Scientist: What is the target, and where does the binder sit?

Colleague: It is a bacterial tRNA-specific adenosine deaminase, an enzyme that converts adenosine to inosine in tRNA. The site is mostly helical, mixing alanines and leucines with several arginines, and the minibinder lays its β-sheet across it.

Scientist: Here is the target sequence: MTSSEDERLMRRALALAARAARQGDVPVGAVVVCDGMIVGRGYNRREQRQDATEHAEMMALRQASRRLGSWRLDRCDLYVTLEPCVMCAGAIIQSRIRSLVFGAKDPKAGACGSITSIEALSHNHVVSVQGGILAGASRALLLDFFRQRRAADRAEGCKARRRQKAVDKISQKAGPDQAAQE

And here is the starting binder: MKVFKFEDYEVYVSEEFVIVVKDEEVRFYLQLENGKVRVSEADAPPSEVEEVFEKVKEKYFKQ

A model of the two together, with the target as the first chain:
């Protein structure tokens, strides 16, 4: 129950994750901290930007570098609600981040202890890695997001099936339409 | 998930959780089961949690 600086900063990252969910993106949030100050903030905007690289970590790292005027973030710590993937783990290493603190593990794509440990491959820069900070809230957001996505996909499937039934009943001459794409 | 504002809170609610954000920080988090609180991770007084959850019930769940 003891509130810690890591938990406080993860609570900031979690608020950003909730923002991503509100905007229709996978709910991941991140902050970069230097000398006790947040110098970068990010949330997942892959759908918003239609760009596979627009992860929360990438946004936070870019903001931090811009604010500090340096690609070197070796006095900075990164807090992210979900274990980084291979791309973001590489970016964390390349930016010289001092420590990585993450919330929930990602068994399917996490590259900081799950499917691999990318940070262990670097011999020019060592990143301190810790997970599990407020993981319950992070998992809850993720599960709810994907549950809602599944419900939306089922509803679209039902609409497509209804259109196909109507087309089949009326005519057999029609070429493909949206109802037939299922 | 529904999102609504209440005073200076931004509240994110689903059937399985309530997440309450204030000042760009998660103030508290409630894990729900069948509309009832199963786990509470709050860094806030119990009376604050109860007050906000009553508002959530009014706006999201029917009594």
């Amino acid at each position: 129950m003891t509130s810690s600086e890591d938990e406080r900063l993860m609570r900031r990252a979690l608020a950003l994750a909730a923002r991503a969910a509100r905007q229709g993106d996978v709910p991941v949030g991140a902050v970069v901290v230097c000398d006790g100050m947040i110098v970068g903030r990010g949330y997942n905007r892959r759908e918003q930007r239609q760009d596979a690289t627009e992860h929360a970590e990438m946004m936070a790292l870019r903001q931090a570098s811009r604010r500090l005027g340096s690609w070197r973030l070796d006095r900075c710590d990164l807090y992210v609600t979900l274990e980084p993937c291979v791309m973001c783990a590489g970016a964390i290493i390349q930016s010289r981040i001092r420590s990585l603190v993450f919330g929930a593990k990602d068994p399917k794509a996490g590259a900081c202890g799950s499917i691999t440990s990318i940070e262990a491959l670097s011999h020019n820069h060592v990143v301190s890695v810790q997970g599990g900070i407020l993981a319950g809230a992070s998992r809850a957001l993720l599960l709810d997001f994907f549950r809602q996505r599944r419900a939306a996909d089922r509803a679209e499937g039902c609409k497509a099936r209804r259109r196909q039934k109507a087309v089949d009943k009326i005519s057999q001459k029609a070429g493909p339409d949206q109802a037939a794409q299922e | 998930m529904k999102v609504f504002k209440f005073e200076d809170y931004e509240v994110y609610v689903s059937e399985e959780f309530v997440i309450v954000v204030k000042d760009e920080e998660v103030r508290f988090y409630l894990q729900l089961e069948n509309g009832k609180v199963r786990v509470s991770e709050a860094d806030a007084p119990p009376s604050e949690v109860e007050e906000v959850f009553e508002k959530v019930k009014e706006k999201y769940f029917k009594q």

How are the designs judged?

Colleague: Every structure and every effect on binding is computed, and none is measured. Each design is compared with the baseline, the best one so far.

Scientist: Take Y to F at position 12 with Y to H at position 29. What do those tyrosines touch?

Colleague: Both are strand residues, Y12 lying against the target's A18 and R22, and Y29 against its G136, A137 and A140. The design scores far below the baseline, with no reliable binding pose. Phenylalanine lacks the hydroxyl, and histidine is a smaller, more polar cover for alanines, so either could be responsible.

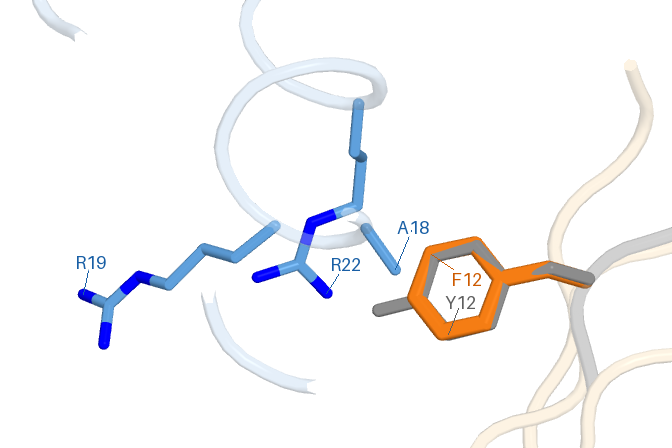
Y to F at position 12 near target A18, R19 and R22, with the old side chain gray, the new one orange and target residues blue. These views use one predicted model apiece and draw its polar contacts as dashes; some don't hold up in repeat predictions, and the text doesn't count them.

Scientist: What about R to K at position 38 and E to I at position 41, both on the fifth strand?

Colleague: R38 has no consistent target contact, and E41 only grazes the target's R11 and L134. This pair outperforms the baseline in silico and replaces it. I41 packs against L134, K38 stays clear, and the binder's E25 and D43 gain salt bridges to R11. A hydrophobic side chain plausibly suits the leucine better, though neither mutation appears alone.

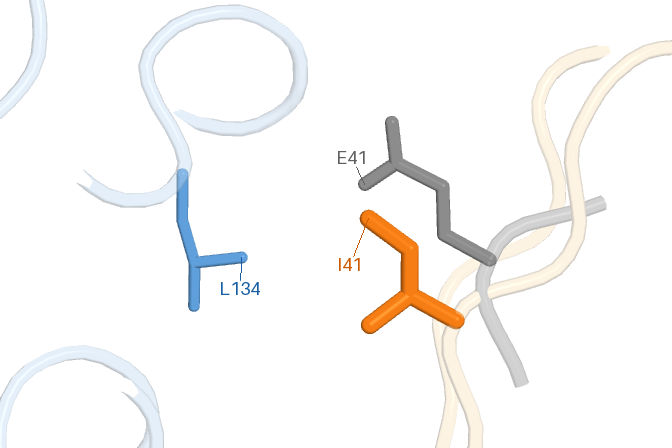
E to I at position 41, beside target L134.

Scientist: And S to N at position 14 with I to L at position 19?

Colleague: In the sheet, S14 now only brushes target D144, while I19 rests on target L141. The result scores far above the baseline, and both mutations carry forward. N14 hydrogen-bonds to D144, perhaps thanks to its longer reach, and L19 keeps the L141 contact. The binder's M1 also shifts from target A21 to D144, and I41 picks up R11. The credit can't be divided.

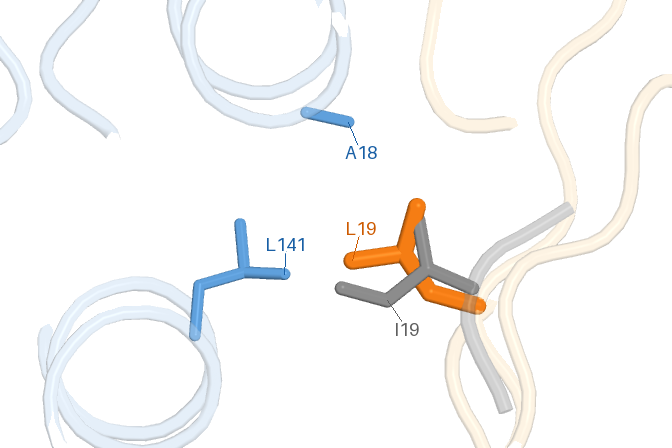
I to L at position 19, with target A18 and L141.

Scientist: How does V to T at position 21 fare with K to N at position 62?

Colleague: V21, on the third strand, sits on target A15, and K62 is in the binder's helix, with no regular target contact. The design underperforms in silico. T21 still meets A15, but I41 loses target R11. Threonine may fit less well because it brings a hydroxyl to a nonpolar spot, although N62 could contribute.

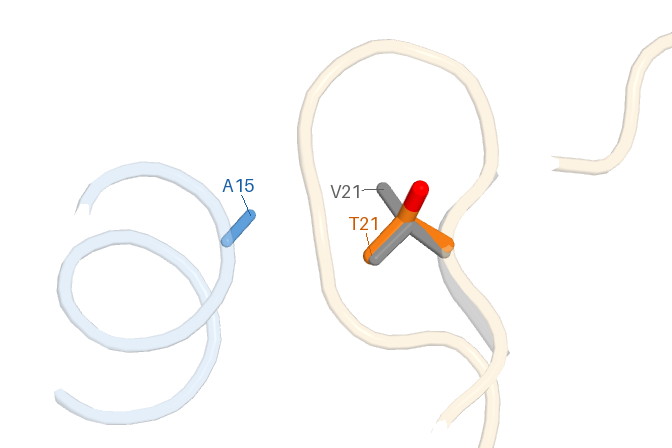
V to T at position 21, next to target A15.

Scientist: Suppose we make E to G at both positions 24 and 25.

Colleague: The loop residue E24 forms salt bridges with the target's R12 and R41, plus a backbone hydrogen bond to R12. E25, on the fourth strand, lies against R11 and R12 and pairs with R11's charge. The double glycine scores well below the baseline. G24 keeps only the backbone bond, G25 hardly reaches the target, and the binder's V26 and I41 lose contacts with R11. Lost charge pairing and a floppier backbone are both likely costs.

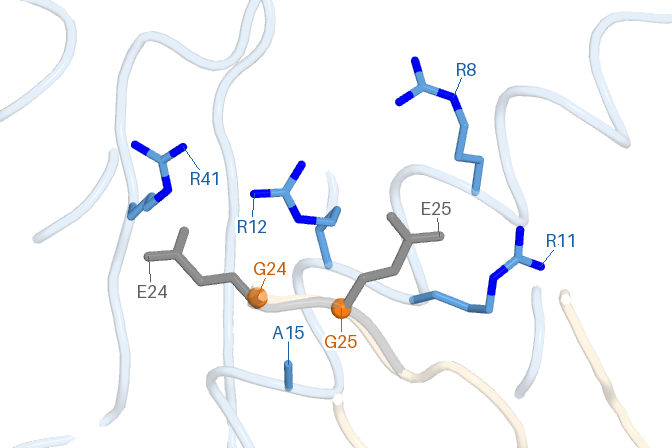
E to G at positions 24 and 25, among target R8, R11, R12, A15 and R41.

Scientist: What of E to I at position 10 with E to D at position 24?

Colleague: E10, on the second strand, makes a salt bridge to target R22, and E24 pairs with target R12 and R41. In silico, this underperforms by a wide margin. I10 scarcely meets R22, and D24 retains the backbone bond but neither salt bridge. Isoleucine has no charge to offer, and aspartate may be too short.

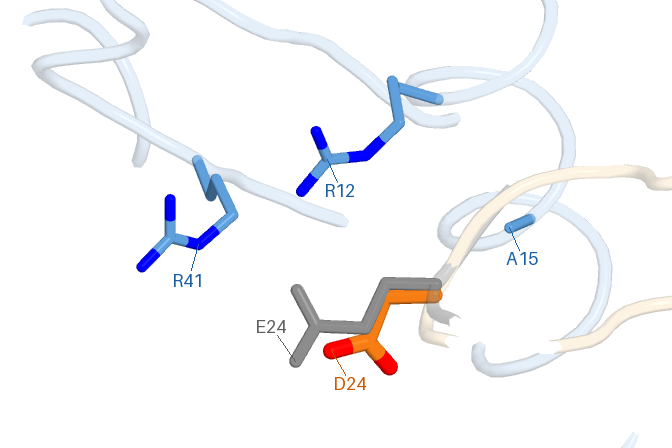
E to D at position 24, with target R12, A15 and R41.

Scientist: Now F to L at position 17 and V to A at position 26?

Colleague: These strand residues cover separate patches. F17 lies over target A140, L141 and D144, while V26 touches R11, L14 and A15 and bonds to R11 through its backbone. The design scores far below the baseline, and its placement is uncertain. Both side chains shrink, which probably leaves hydrophobic surface poorly covered.

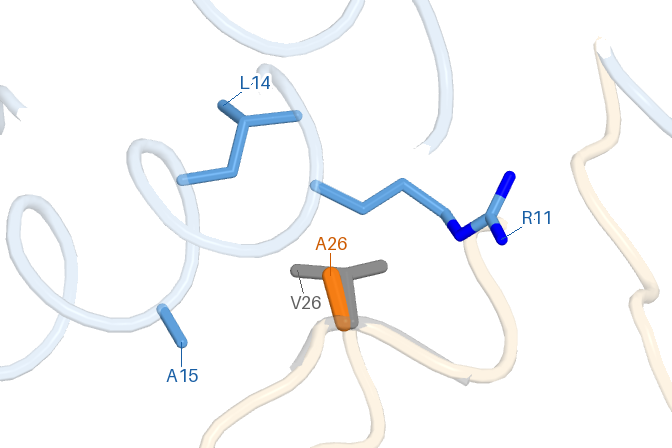
V to A at position 26, facing target R11, L14 and A15.

Scientist: How about E to N at position 24 with E to F at position 25?

Colleague: Those are the glutamates serving target R11, R12 and R41. The pair heavily underperforms in silico, leaving no trustworthy pose to inspect. As with the glycines, both negative charges go, so I suspect that polarity and bulk cannot replace them.

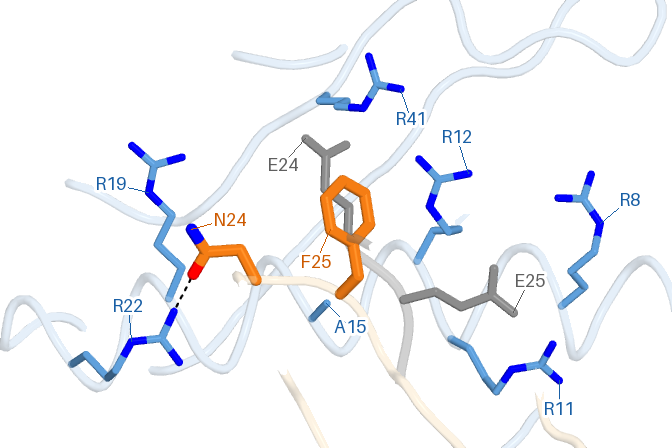
E to N at position 24 and E to F at position 25, with target residues including R11, R12 and R41.

Scientist: And E to Q at position 10 with V to A at position 21?

Colleague: E10 pairs with target R22, and V21 covers target A15. This scores much lower than the baseline, without a dependable pose. Glutamine keeps the length but drops the charge, and alanine offers less packing surface. Either might matter.

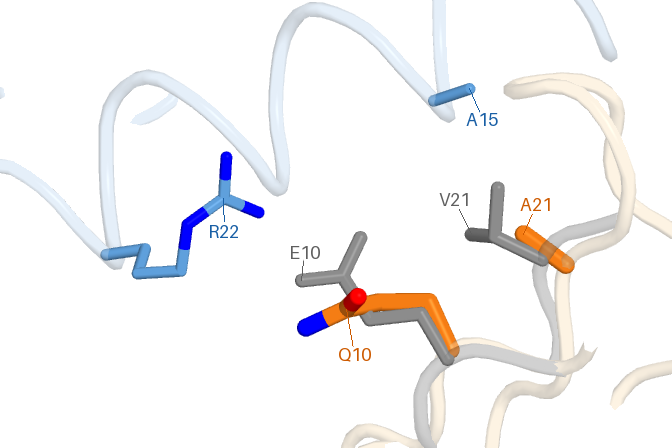
E to Q at position 10 and V to A at position 21, laid onto the baseline's pose beside target A15 and R22.

Scientist: What happens with M to F at position 1 and E to A at position 10?

Colleague: M1, at the binder's tip, leans on target D144, and E10 has its bridge to target R22. The design underperforms severely in silico, and the prediction doesn't settle on a pose. Losing the R22 pairing is a recurring suspect, but a rigid ring at position 1 could also interfere.

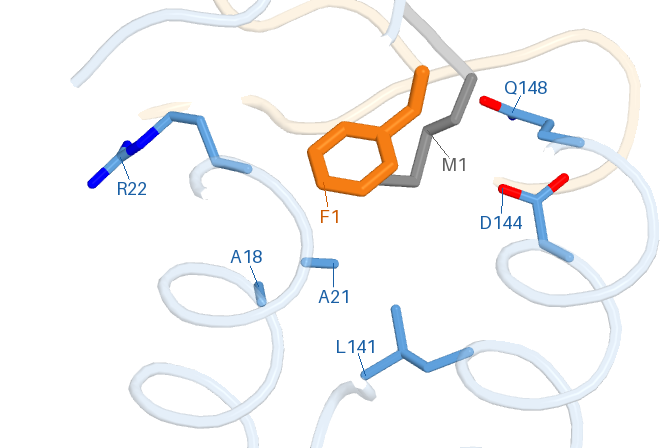
M to F at position 1, with target residues including A21, D144 and Q148.

Scientist: Consider E to G at position 25 with P to D at position 45.

Colleague: E25 engages target R11 and R12, whereas the loop residue P45 has no lasting target contact. Together they score far below the baseline, and no pose is convincing. E24 is intact here, which hints that E25 matters in its own right, though removing proline may also loosen the loop.

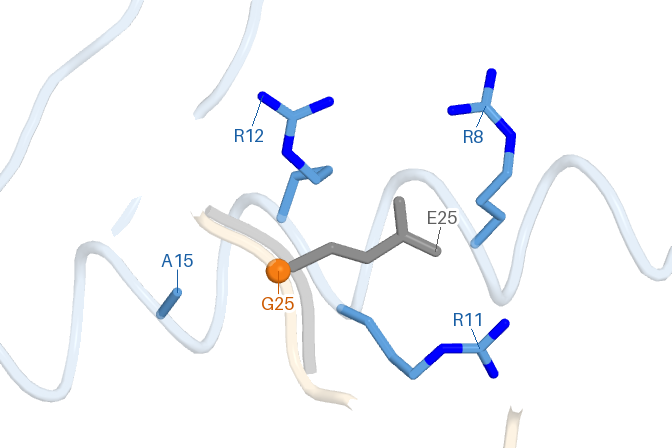
E to G at position 25, near target R8, R11, R12 and A15.

Scientist: What if we restore two starting residues, with N to S at position 14 and I to E at position 41?

Colleague: N14 bonds to target D144, and I41 lies against target R11 and L134. The reversal greatly underperforms the baseline in silico. S14 only skims D144, and E41 only skims L134 and A137. The binder's Y29 gains target G136, but M1 loses D144 and E25 loses its R11 bridge. Since K38 and L19 remain, at least one of N14 and I41 evidently matters.

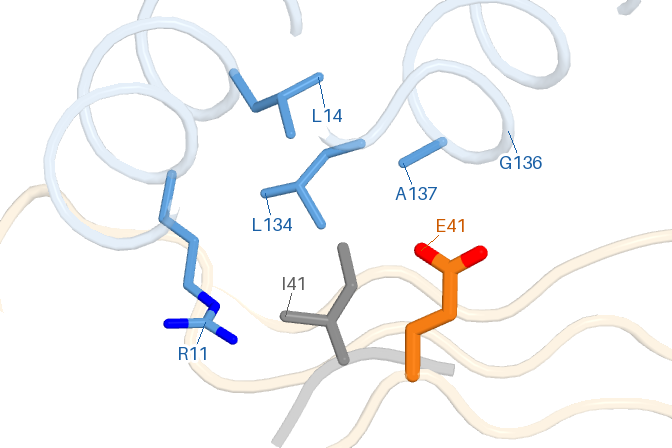
I to E at position 41, with target R11, L14, L134, G136 and A137.

Scientist: And E to S at position 10 with I to V at position 41?

Colleague: The contacts involved are E10's with target R22 and I41's with target R11 and L134. This scores a long way below the baseline, with the binding position unresolved. Valine might reach less well, but every design that replaces E10 falls sharply, so valine can't be judged separately.

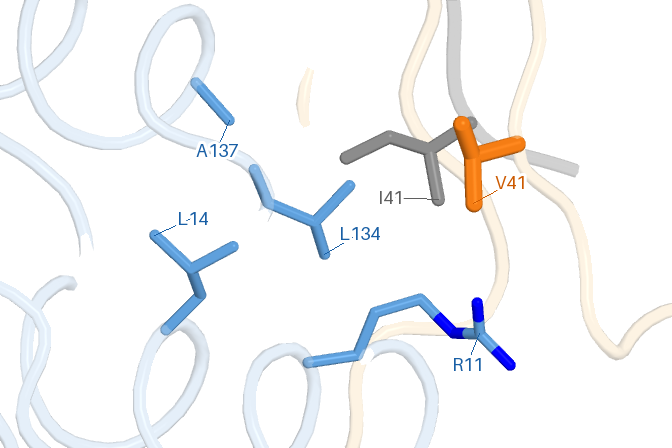
I to V at position 41, near target R11, L14, L134 and A137.

Scientist: How does V to N at position 21 do with A to Q at position 42?

Colleague: V21 rests on target A15, and A42, on the fifth strand, makes no stable target contact. The design scores below the baseline. N21 still touches A15 and Q42 stays clear, so the contacts don't explain the drop. Given the threonine design, a preference for nonpolar packing here seems plausible.

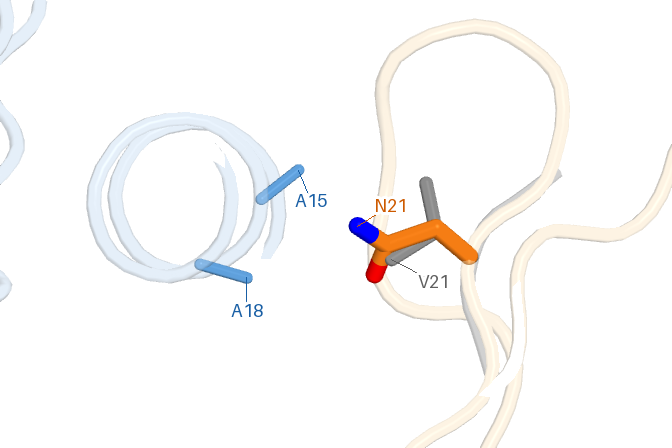
V to N at position 21, beside target A15 and A18.

Scientist: What about Y to R at position 12 and D to E at position 43?

Colleague: In this baseline, Y12 lies on target A18 and hydrogen-bonds to R22. The loop residue D43 packs against target R11 and forms a salt bridge with it. The combination underperforms badly in silico and yields no credible pose. Arginine could repel R22, and the longer glutamate might also fit differently.

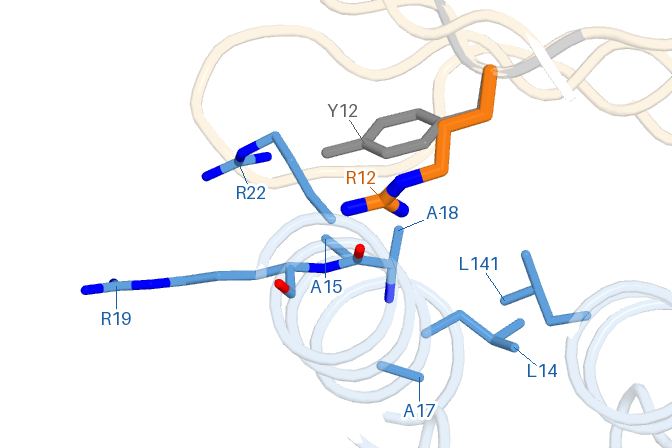
Y to R at position 12, laid onto the baseline's pose among target residues including A18, R19 and R22.

Scientist: Take E to Q at position 16 with Y to F at position 29.

Colleague: E16, in a loop, has a salt bridge to target R147, and Y29 covers target A137 and A140. The design scores about level with the baseline, which stays. Q16 hydrogen-bonds to R147 and F29 keeps both alanine contacts, though M1 loses target D144. Apparently neither that charge nor that hydroxyl is essential.

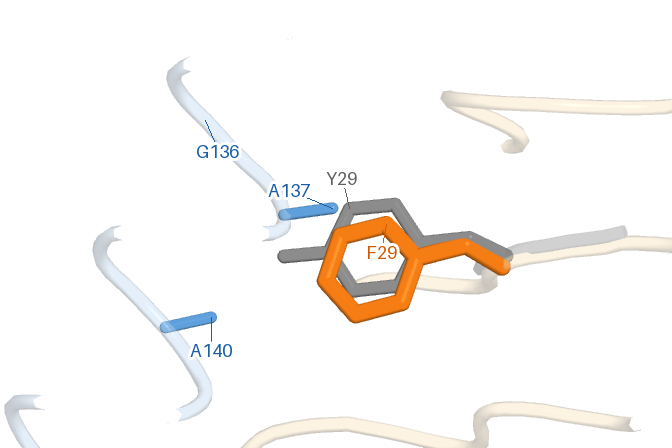
Y to F at position 29, over target G136, A137 and A140.

Scientist: And D to N at position 43 with F to Y at position 53?

Colleague: D43 has its packing and salt bridge with target R11, while F53, in the helix, has no persistent target contact. This design outperforms the baseline in silico and takes its place. N43 packs against R11 and hydrogen-bonds to it, and Y53 stays off the target. The binder's Y29 gains G136, while V26 loses A15 and one backbone bond to R11. A neutral partner may suffice because E25 already pairs with R11, but these contacts don't clearly explain the gain.

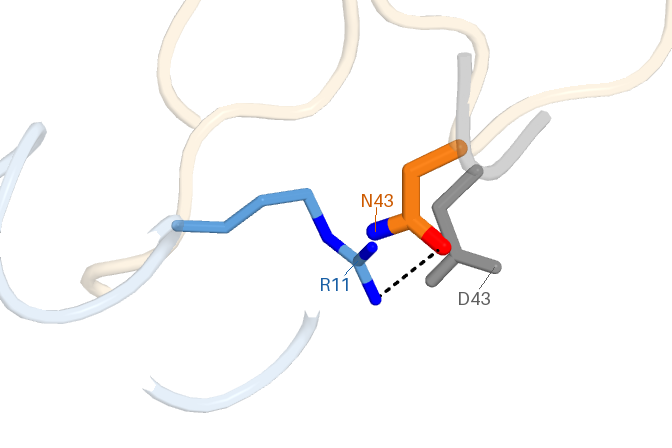
D to N at position 43, beside target R11.

Scientist: Which design is best overall?

Colleague: That one, carrying N14, L19, K38, I41, N43 and Y53. It scores far above the starting binder, and its predicted interface is confident. Its sequence is: MKVFKFEDYEVYVNEEFVLVVKDEEVRFYLQLENGKVKVSIANAPPSEVEEVYEKVKEKYFKQ

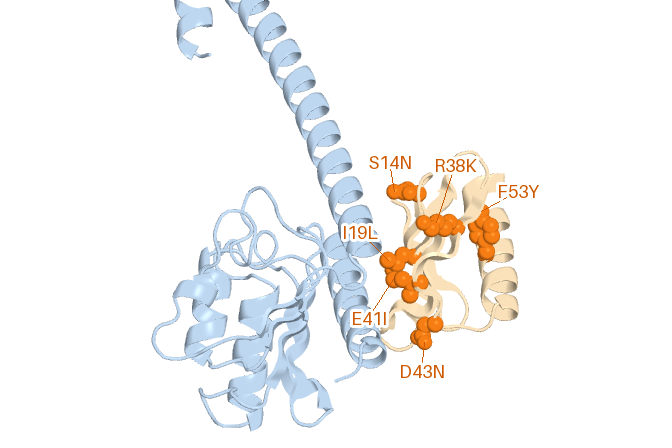
The final complex, with the target pale blue, the binder pale orange and side chains that differ from the start as orange spheres.

Scientist: So what does this target want from a binder?

Colleague: The predictions favor hydrophobic packing bordered by glutamates, with the caveat that every mutation comes paired with another. The binder's E10, E24 and E25 meet the target's R22, R12 and R11. For packing, they favor Y12 on target A18, F17 and L19 on L141, V21 on A15, V26 on L14, I41 on L134, and tyrosine or phenylalanine at position 29 over A137 and A140. Neutral hydrogen bonds suit N14 at target D144 and N43 at R11, and position 16 tolerates glutamine opposite R147.

They disfavor designs that remove those three glutamates or shorten E24, shrink the hydrophobic side chains, put polar groups at position 21 or an acid at 41, or place a positive charge beside target R22.